# Substitutions in a minibinder against flavin reductase

The target was flavin reductase from Actinomycetota.

Target sequence: MIEHGPVLPVWLCAGCAAPWPCATRRHELLQEYVASPIALALYMGSYYVSASQDMSWAPAGTLHRRFLGWLR

Starting binder sequence: HKTLAEKFLDFFGDLAVERDRSESEEGKRQLNDLLLKFVRNVKAVVRGHHHGHHHDDERLKRVIEDAQRDLRRIIEKFA

Predicted starting complex, target first:
């Protein structure tokens, strides 16, 4: 089984090398957290905080869209 | 009215806009500190779920409202 976790500090997907969270990981997370959207938002929010520190050069709006913008 | 999850996510967006808008290094630092505090406070509410289901919603609402108040204070201070 290929894990689609982030490779830090570059934030690429370990499974497919796309920017993390990749399309596969987003799908997995939406399915896993279907009953608990607050838990998903917290999960991704924690990664957003870490990404903001690793990629301090990136605009916060860009990182927000990447990590949180695909959540409903 | 938005759900609590939507209000939670909206706060991240509002904060990102203000971090990008800020021209003050101290303002950016305080916005980053607010982000870290917000995530920590929400985690405490979720991890304290065994206290009661209805109280979790009220506690999360208060954490979001307090964080929104703090954001407004920072914006006014560094506007």

All structures and binding effects here are model predictions, and experiments might show something different.

## Helix 1 and its neighbours

The first mutant, G13E, was predicted to bind far more tightly than the starting design. On binder helix 1, G13 had offered only a backbone hydrogen bond to target H64. The glutamate lay against H64 and formed a salt bridge with target R72. Binder F8 also gained contact with target I38, binder A16 with H64, and binder L9 made a backbone hydrogen bond to R72. The charge pairing probably helped, as may glutamate's greater preference for helices. This mutant became the baseline, the running best on which later mutants were built and against which they were compared.

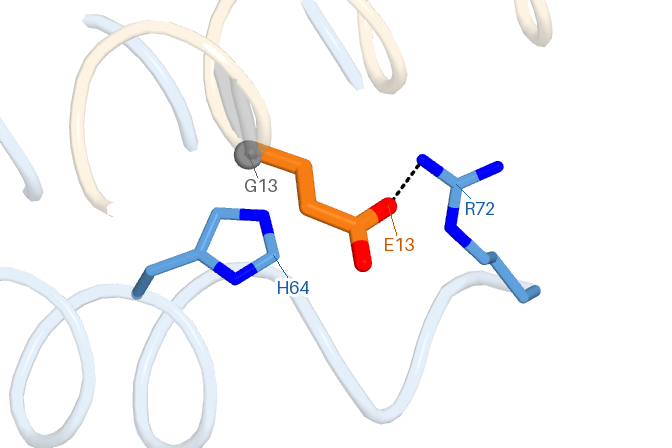
G13E beside target H64 and R72, with the old side chain in gray, the new one in orange and target residues in blue. In every panel, a dashed line is a polar contact in that particular model; the text follows the consensus of the predictions, so the two can differ.

With L4Y and A16S together, computed binding went down sharply. Binder L4 had rested against target I38, which the tyrosine only grazed. S16 kept the alanine's contacts with target A60 and H64 and added a hydrogen bond to target Y48. Poorer hydrophobic packing or the cost of burying a hydroxyl may have outweighed that bond, but the two effects could not be separated. Neither substitution was kept.

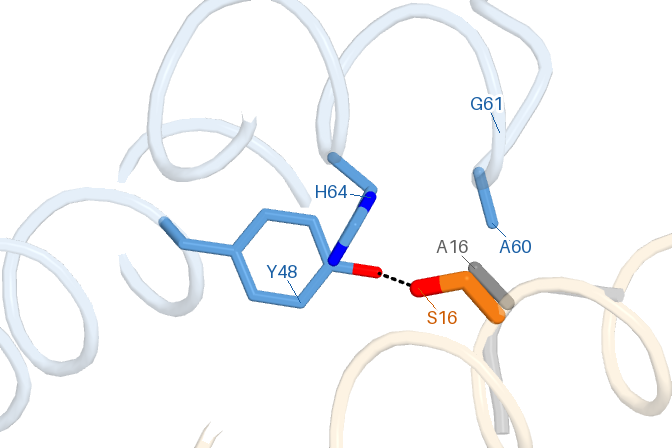
A16S with target Y48, A60, G61 and H64.

The mutant combining A16F and L35H was predicted to bind far more weakly. In the baseline, binder A16 sat against target A60 and H64, and L35 on helix 2 met target V49. The mutant could not be placed reliably on the target, so its contacts were unknown. Crowding by the phenyl ring and a polar histidine beside V49 were both plausible causes.

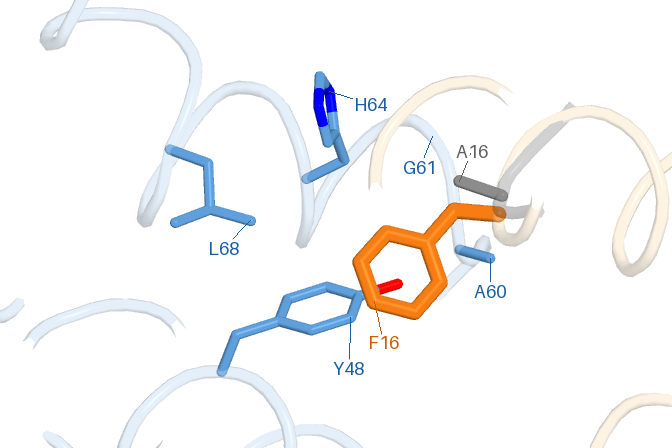
A16F, laid onto the earlier design's pose, with target Y48, A60, G61, H64 and L68.

R19E greatly decreased predicted affinity. Both side chains touched target A60 from helix 1, while elsewhere binder L36 gained contact with target V49 and binder F8 lost target I38. These small shifts did not explain the drop, although the charge reversal may have made the local electrostatics less favorable.

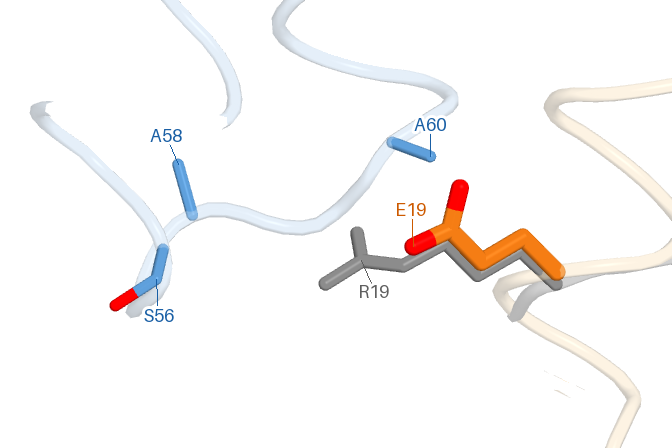
R19E near target S56, A58 and A60.

## The region around target I38 and L42

Together, A5S and I75V were predicted to boost binding. On helix 1, S5 touched target P37 and I38 as the alanine had, and position 75 on helix 3 made no lasting target contact with either side chain. Binder L36 gained target V49, while binder F8 and L9 lost target I38 and L68, respectively. The contacts offered no clear explanation, and neither substitution could be credited alone. Both joined G13E in the baseline.

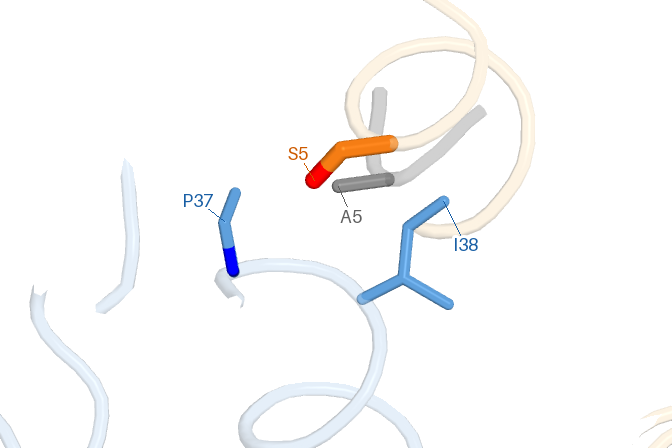
A5S beside target P37 and I38.

V46E left computed binding about the same. The glutamate on helix 2 met target L42 as the valine had, although binder V39 lost contact with target V49. Its methylene groups may have supplied the nonpolar contact while the charge stayed in solvent. The baseline kept valine.

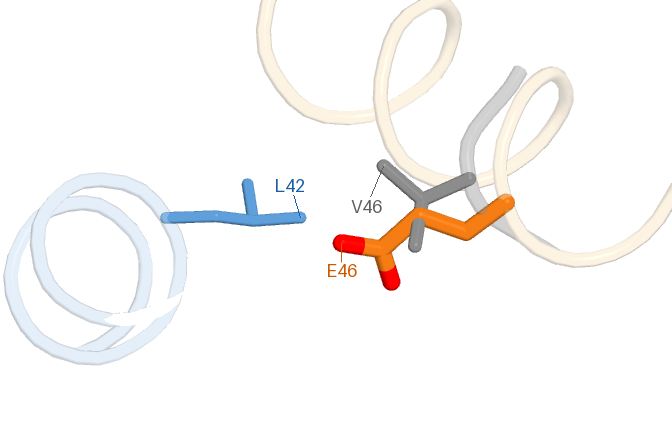
V46E next to target L42.

L4P was expected to hurt binding severely. The leucine's contact with target I38 dwindled to a glancing one with proline. Binder F8 and L9 regained target I38 and L68, while binder V39 lost target V49. Tyrosine at position 4 had also made little contact, suggesting that leucine's fit against I38 mattered. Proline may additionally have disturbed the start of helix 1.

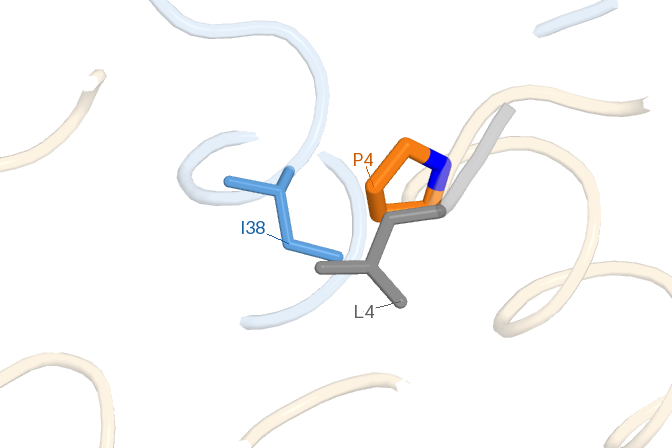
L4P next to target I38.

Predicted affinity fell steeply for the double mutant L4E and E13I, for which no dependable complex emerged. L4E put a charge where the binder had met hydrophobic target I38. E13I removed the carboxylate that had paired with target R72, on a side chain that had also lain along target H64. Either change could have accounted for the loss.

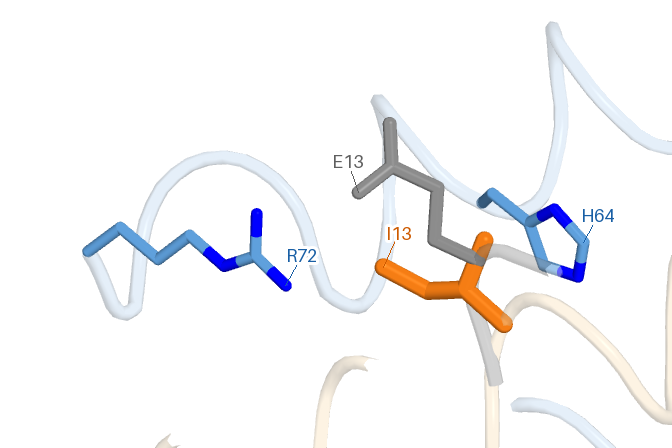
E13I with target H64 and R72.

L60I, on binder helix 3, made little difference to predicted binding and was not carried forward. The leucine had reached target I38, whereas the isoleucine had no persistent target contact. Binder L4 also lost I38 as binder F8 gained it. Coverage of I38 therefore seemed able to shift among binder residues, and loss of the L4 contact alone was probably not the whole explanation for L4P.

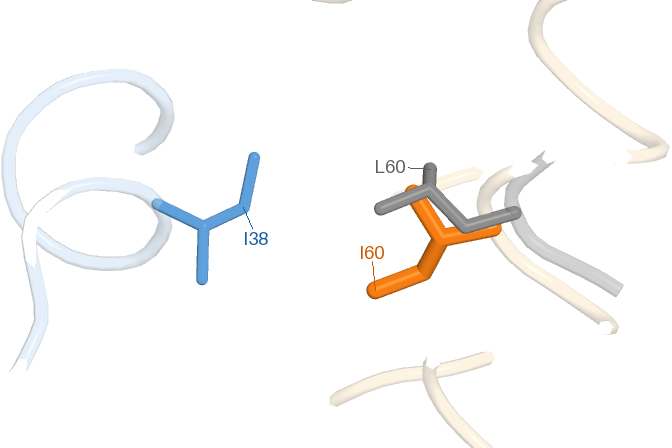
L60I near target I38.

## Helix 1 opposite target A60, H64 and R72

A16I was predicted to diminish binding greatly. The alanine had fitted against target A60 and H64, but the isoleucine mutant had no reliable bound arrangement. As a single substitution, it implicated position 16 directly and suggested a space too tight for a branched side chain.

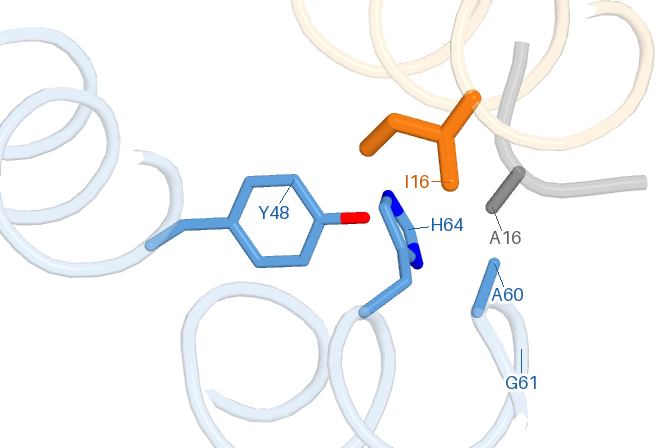
A16I among target Y48, A60, G61 and H64.

A16M also sent computed binding far down. What replaced the alanine's contacts with target A60 and H64 was unknown, because the binder's placement was uncertain. Methionine is unbranched and flexible, so size seemed a likelier obstacle than branching, in keeping with the other mutants that had enlarged this residue.

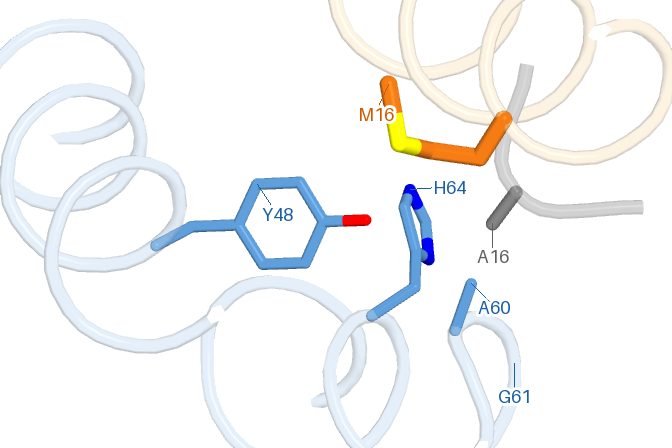
A16M among target Y48, A60, G61 and H64.

The mutant pairing D10S with A16M was predicted to bind much more weakly, and it gave no trustworthy structure of the complex. Serine could not preserve the salt bridge between binder D10 and target R72. However, A16M alone had already caused a large loss, so the value of that bridge remained unresolved.

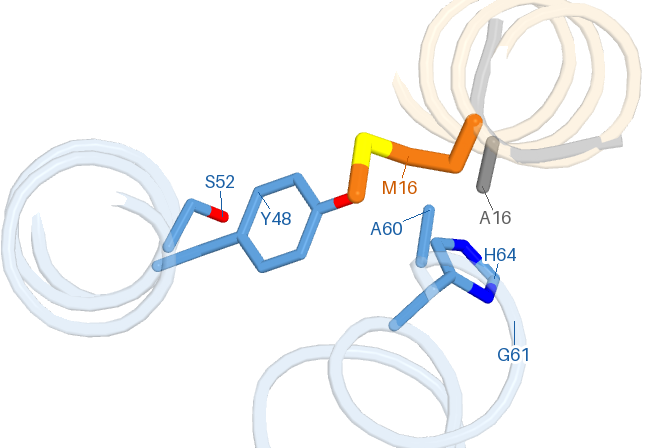
A16M in the double mutant, laid onto the earlier design's pose, with target Y48, S52, A60, G61 and H64.

D20T produced a large decrease in predicted affinity. Binder D20 had nestled against target P59 and A60 and formed hydrogen bonds to the backbone of target A60 and G61, at the start of a helix. A carboxylate suits the free amide groups and partial positive charge at such a site. Neutral, branched threonine probably could not cap the helix in the same way, though its contacts could not be established.

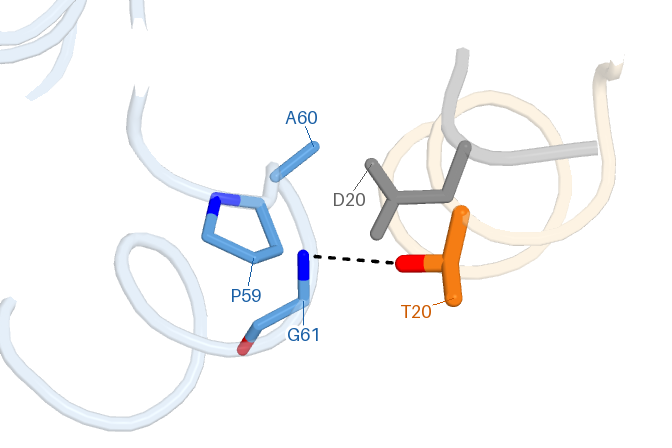
D20T beside target P59, A60 and G61.

With E13D, computed binding dropped markedly. Binder E13 had made a backbone hydrogen bond to target H64, lain against that residue and paired with target R72, whereas the mutant's binding mode was unresolved. Charge alone was evidently insufficient. Aspartate is one methylene shorter and less favorable in helices, so it may have failed to span H64 and reach R72.

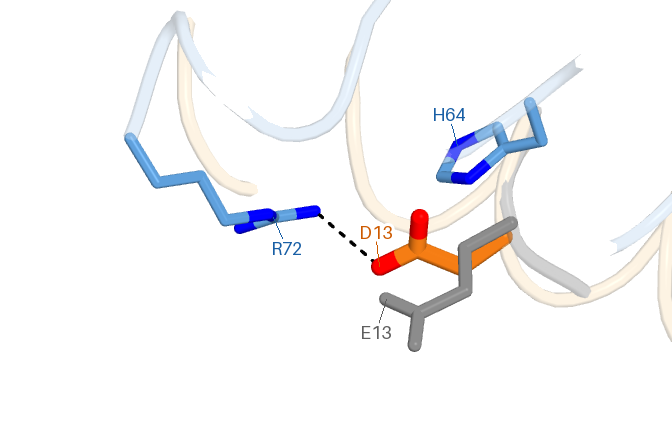
E13D with target H64 and R72.

The combination of F8E and E13Y was expected to hurt binding badly, and the mutant could not be positioned with confidence. Binder F8 had covered target A41 and L42, a nonpolar patch ill suited to glutamate, and tyrosine at position 13 lacked the charge to pair with target R72. Their separate contributions were unknown.

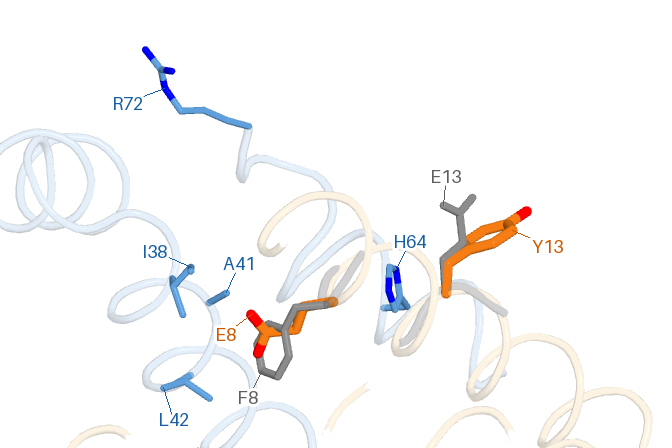
F8E and E13Y with target I38, A41, L42, H64 and R72.

## The surface around target V49 and the interface rim

V39D, on binder helix 2, was predicted to bind far more tightly. The aspartate touched target V49, as the valine had. Elsewhere, binder F8 gained target I38, binder L9 gained target L68, and binder F12 gained V49. Packing between binder L9 and target R72 and between binder L35 and target Y48 was lost, as was the backbone hydrogen bond from binder E13 to target H64. The local contact did not explain the gain, but helix 1 may have settled better onto the hydrophobic surface. V39D was added to the baseline.

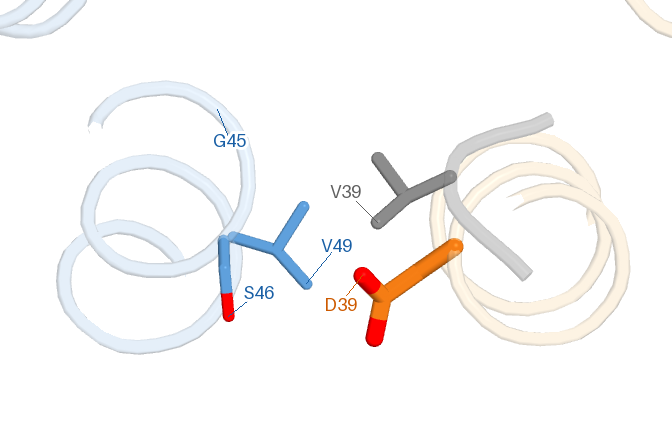
V39D near target G45, S46 and V49.

Predicted affinity was essentially unchanged by F12Y. Both rings lay against target G45, Y48, V49 and L68 from helix 1, suggesting that the added hydroxyl was accommodated without contributing much. Phenylalanine stayed in the baseline.

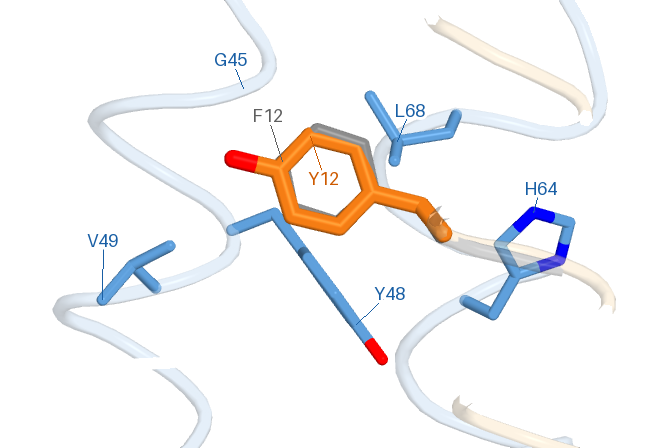
F12Y among target G45, Y48, V49, H64 and L68.

The E6D mutant was predicted to bind about as tightly as the baseline. Either acidic side chain on helix 1 only brushed target R72, although binder L9 regained packing against that arginine. Unlike position 13, this site seemed too peripheral for side-chain length to matter. E6D was not retained.

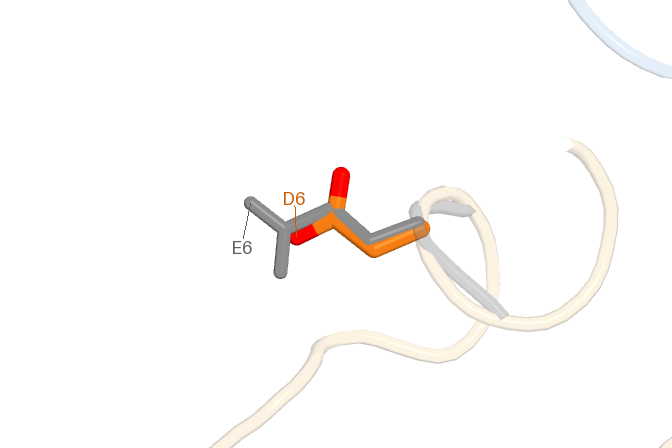
E6D on the binder, with no target residue close enough to be drawn.

L35W strongly diminished computed binding. On helix 2, the tryptophan kept the leucine's contact with target V49 and added target S52. Binder F8 traded target I38 for G45, binder L60 gained target L42, and binder E13 recovered its backbone hydrogen bond to target H64. Meanwhile, binder F12 lost target G45, and binder N32 lost its hydrogen bond to target Q53. The bulky indole may have shifted the binder into a poorer overall fit despite the added contacts.

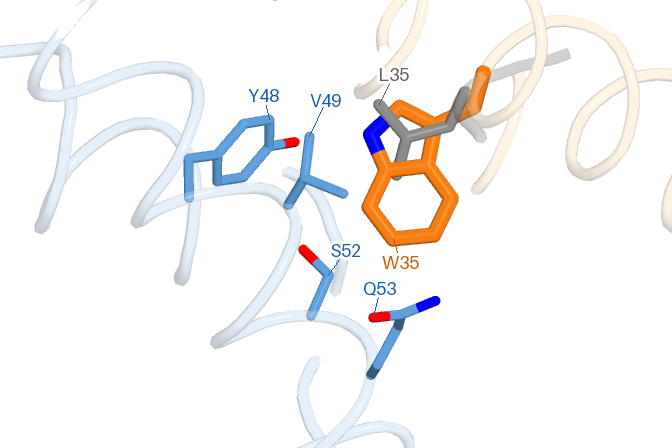
L35W beside target Y48, V49, S52 and Q53.

## The whole interface

The best design overall carried A5S, G13E, V39D and I75V, and it was predicted to bind far more tightly than the starting design.

Final sequence: HKTLSEKFLDFFEDLAVERDRSESEEGKRQLNDLLLKFDRNVKAVVRGHHHGHHHDDERLKRVIEDAQRDLRRIVEKFA

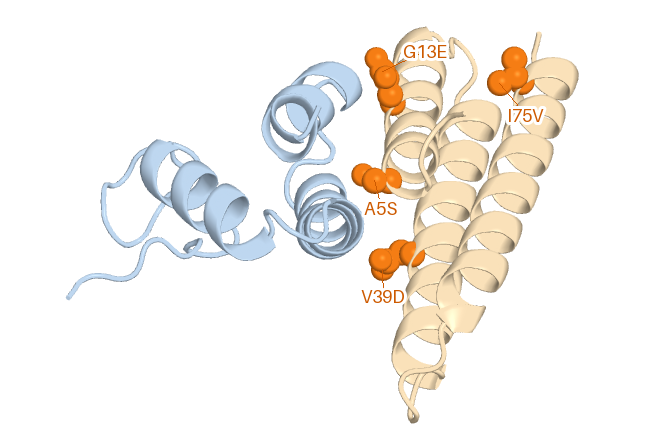
The final complex, with the target in pale blue, the binder in pale orange and side chains that differ from the start as orange spheres.

The predictions favored a binder whose first helix carried most of the interface. The clearest preferences were glutamate at position 13 to reach target H64 and R72, alanine at 16 against target A60 and H64, and aspartate at 20 to meet the backbone of target A60 and G61. Arginine was much preferred to glutamate at 19.

Hydrophobic binder residues L4, F8 and L9 covered the target surface formed by I38, A41, L42, L68 and L71, although F8 was never changed alone and L9 was untested. Either phenylalanine or tyrosine served at 12. On helix 2, the predictions favored leucine at 35 and, for unclear reasons, aspartate at 39. S5 and V75 were supported only as a pair, and binder positions 6, 46 and 60 each tolerated the one alternative tried.

The predictions argued against enlarging binder A16, shortening E13 or removing its side chain, replacing D20 with threonine, reversing the charge at 19, and placing proline at 4 or tryptophan at 35.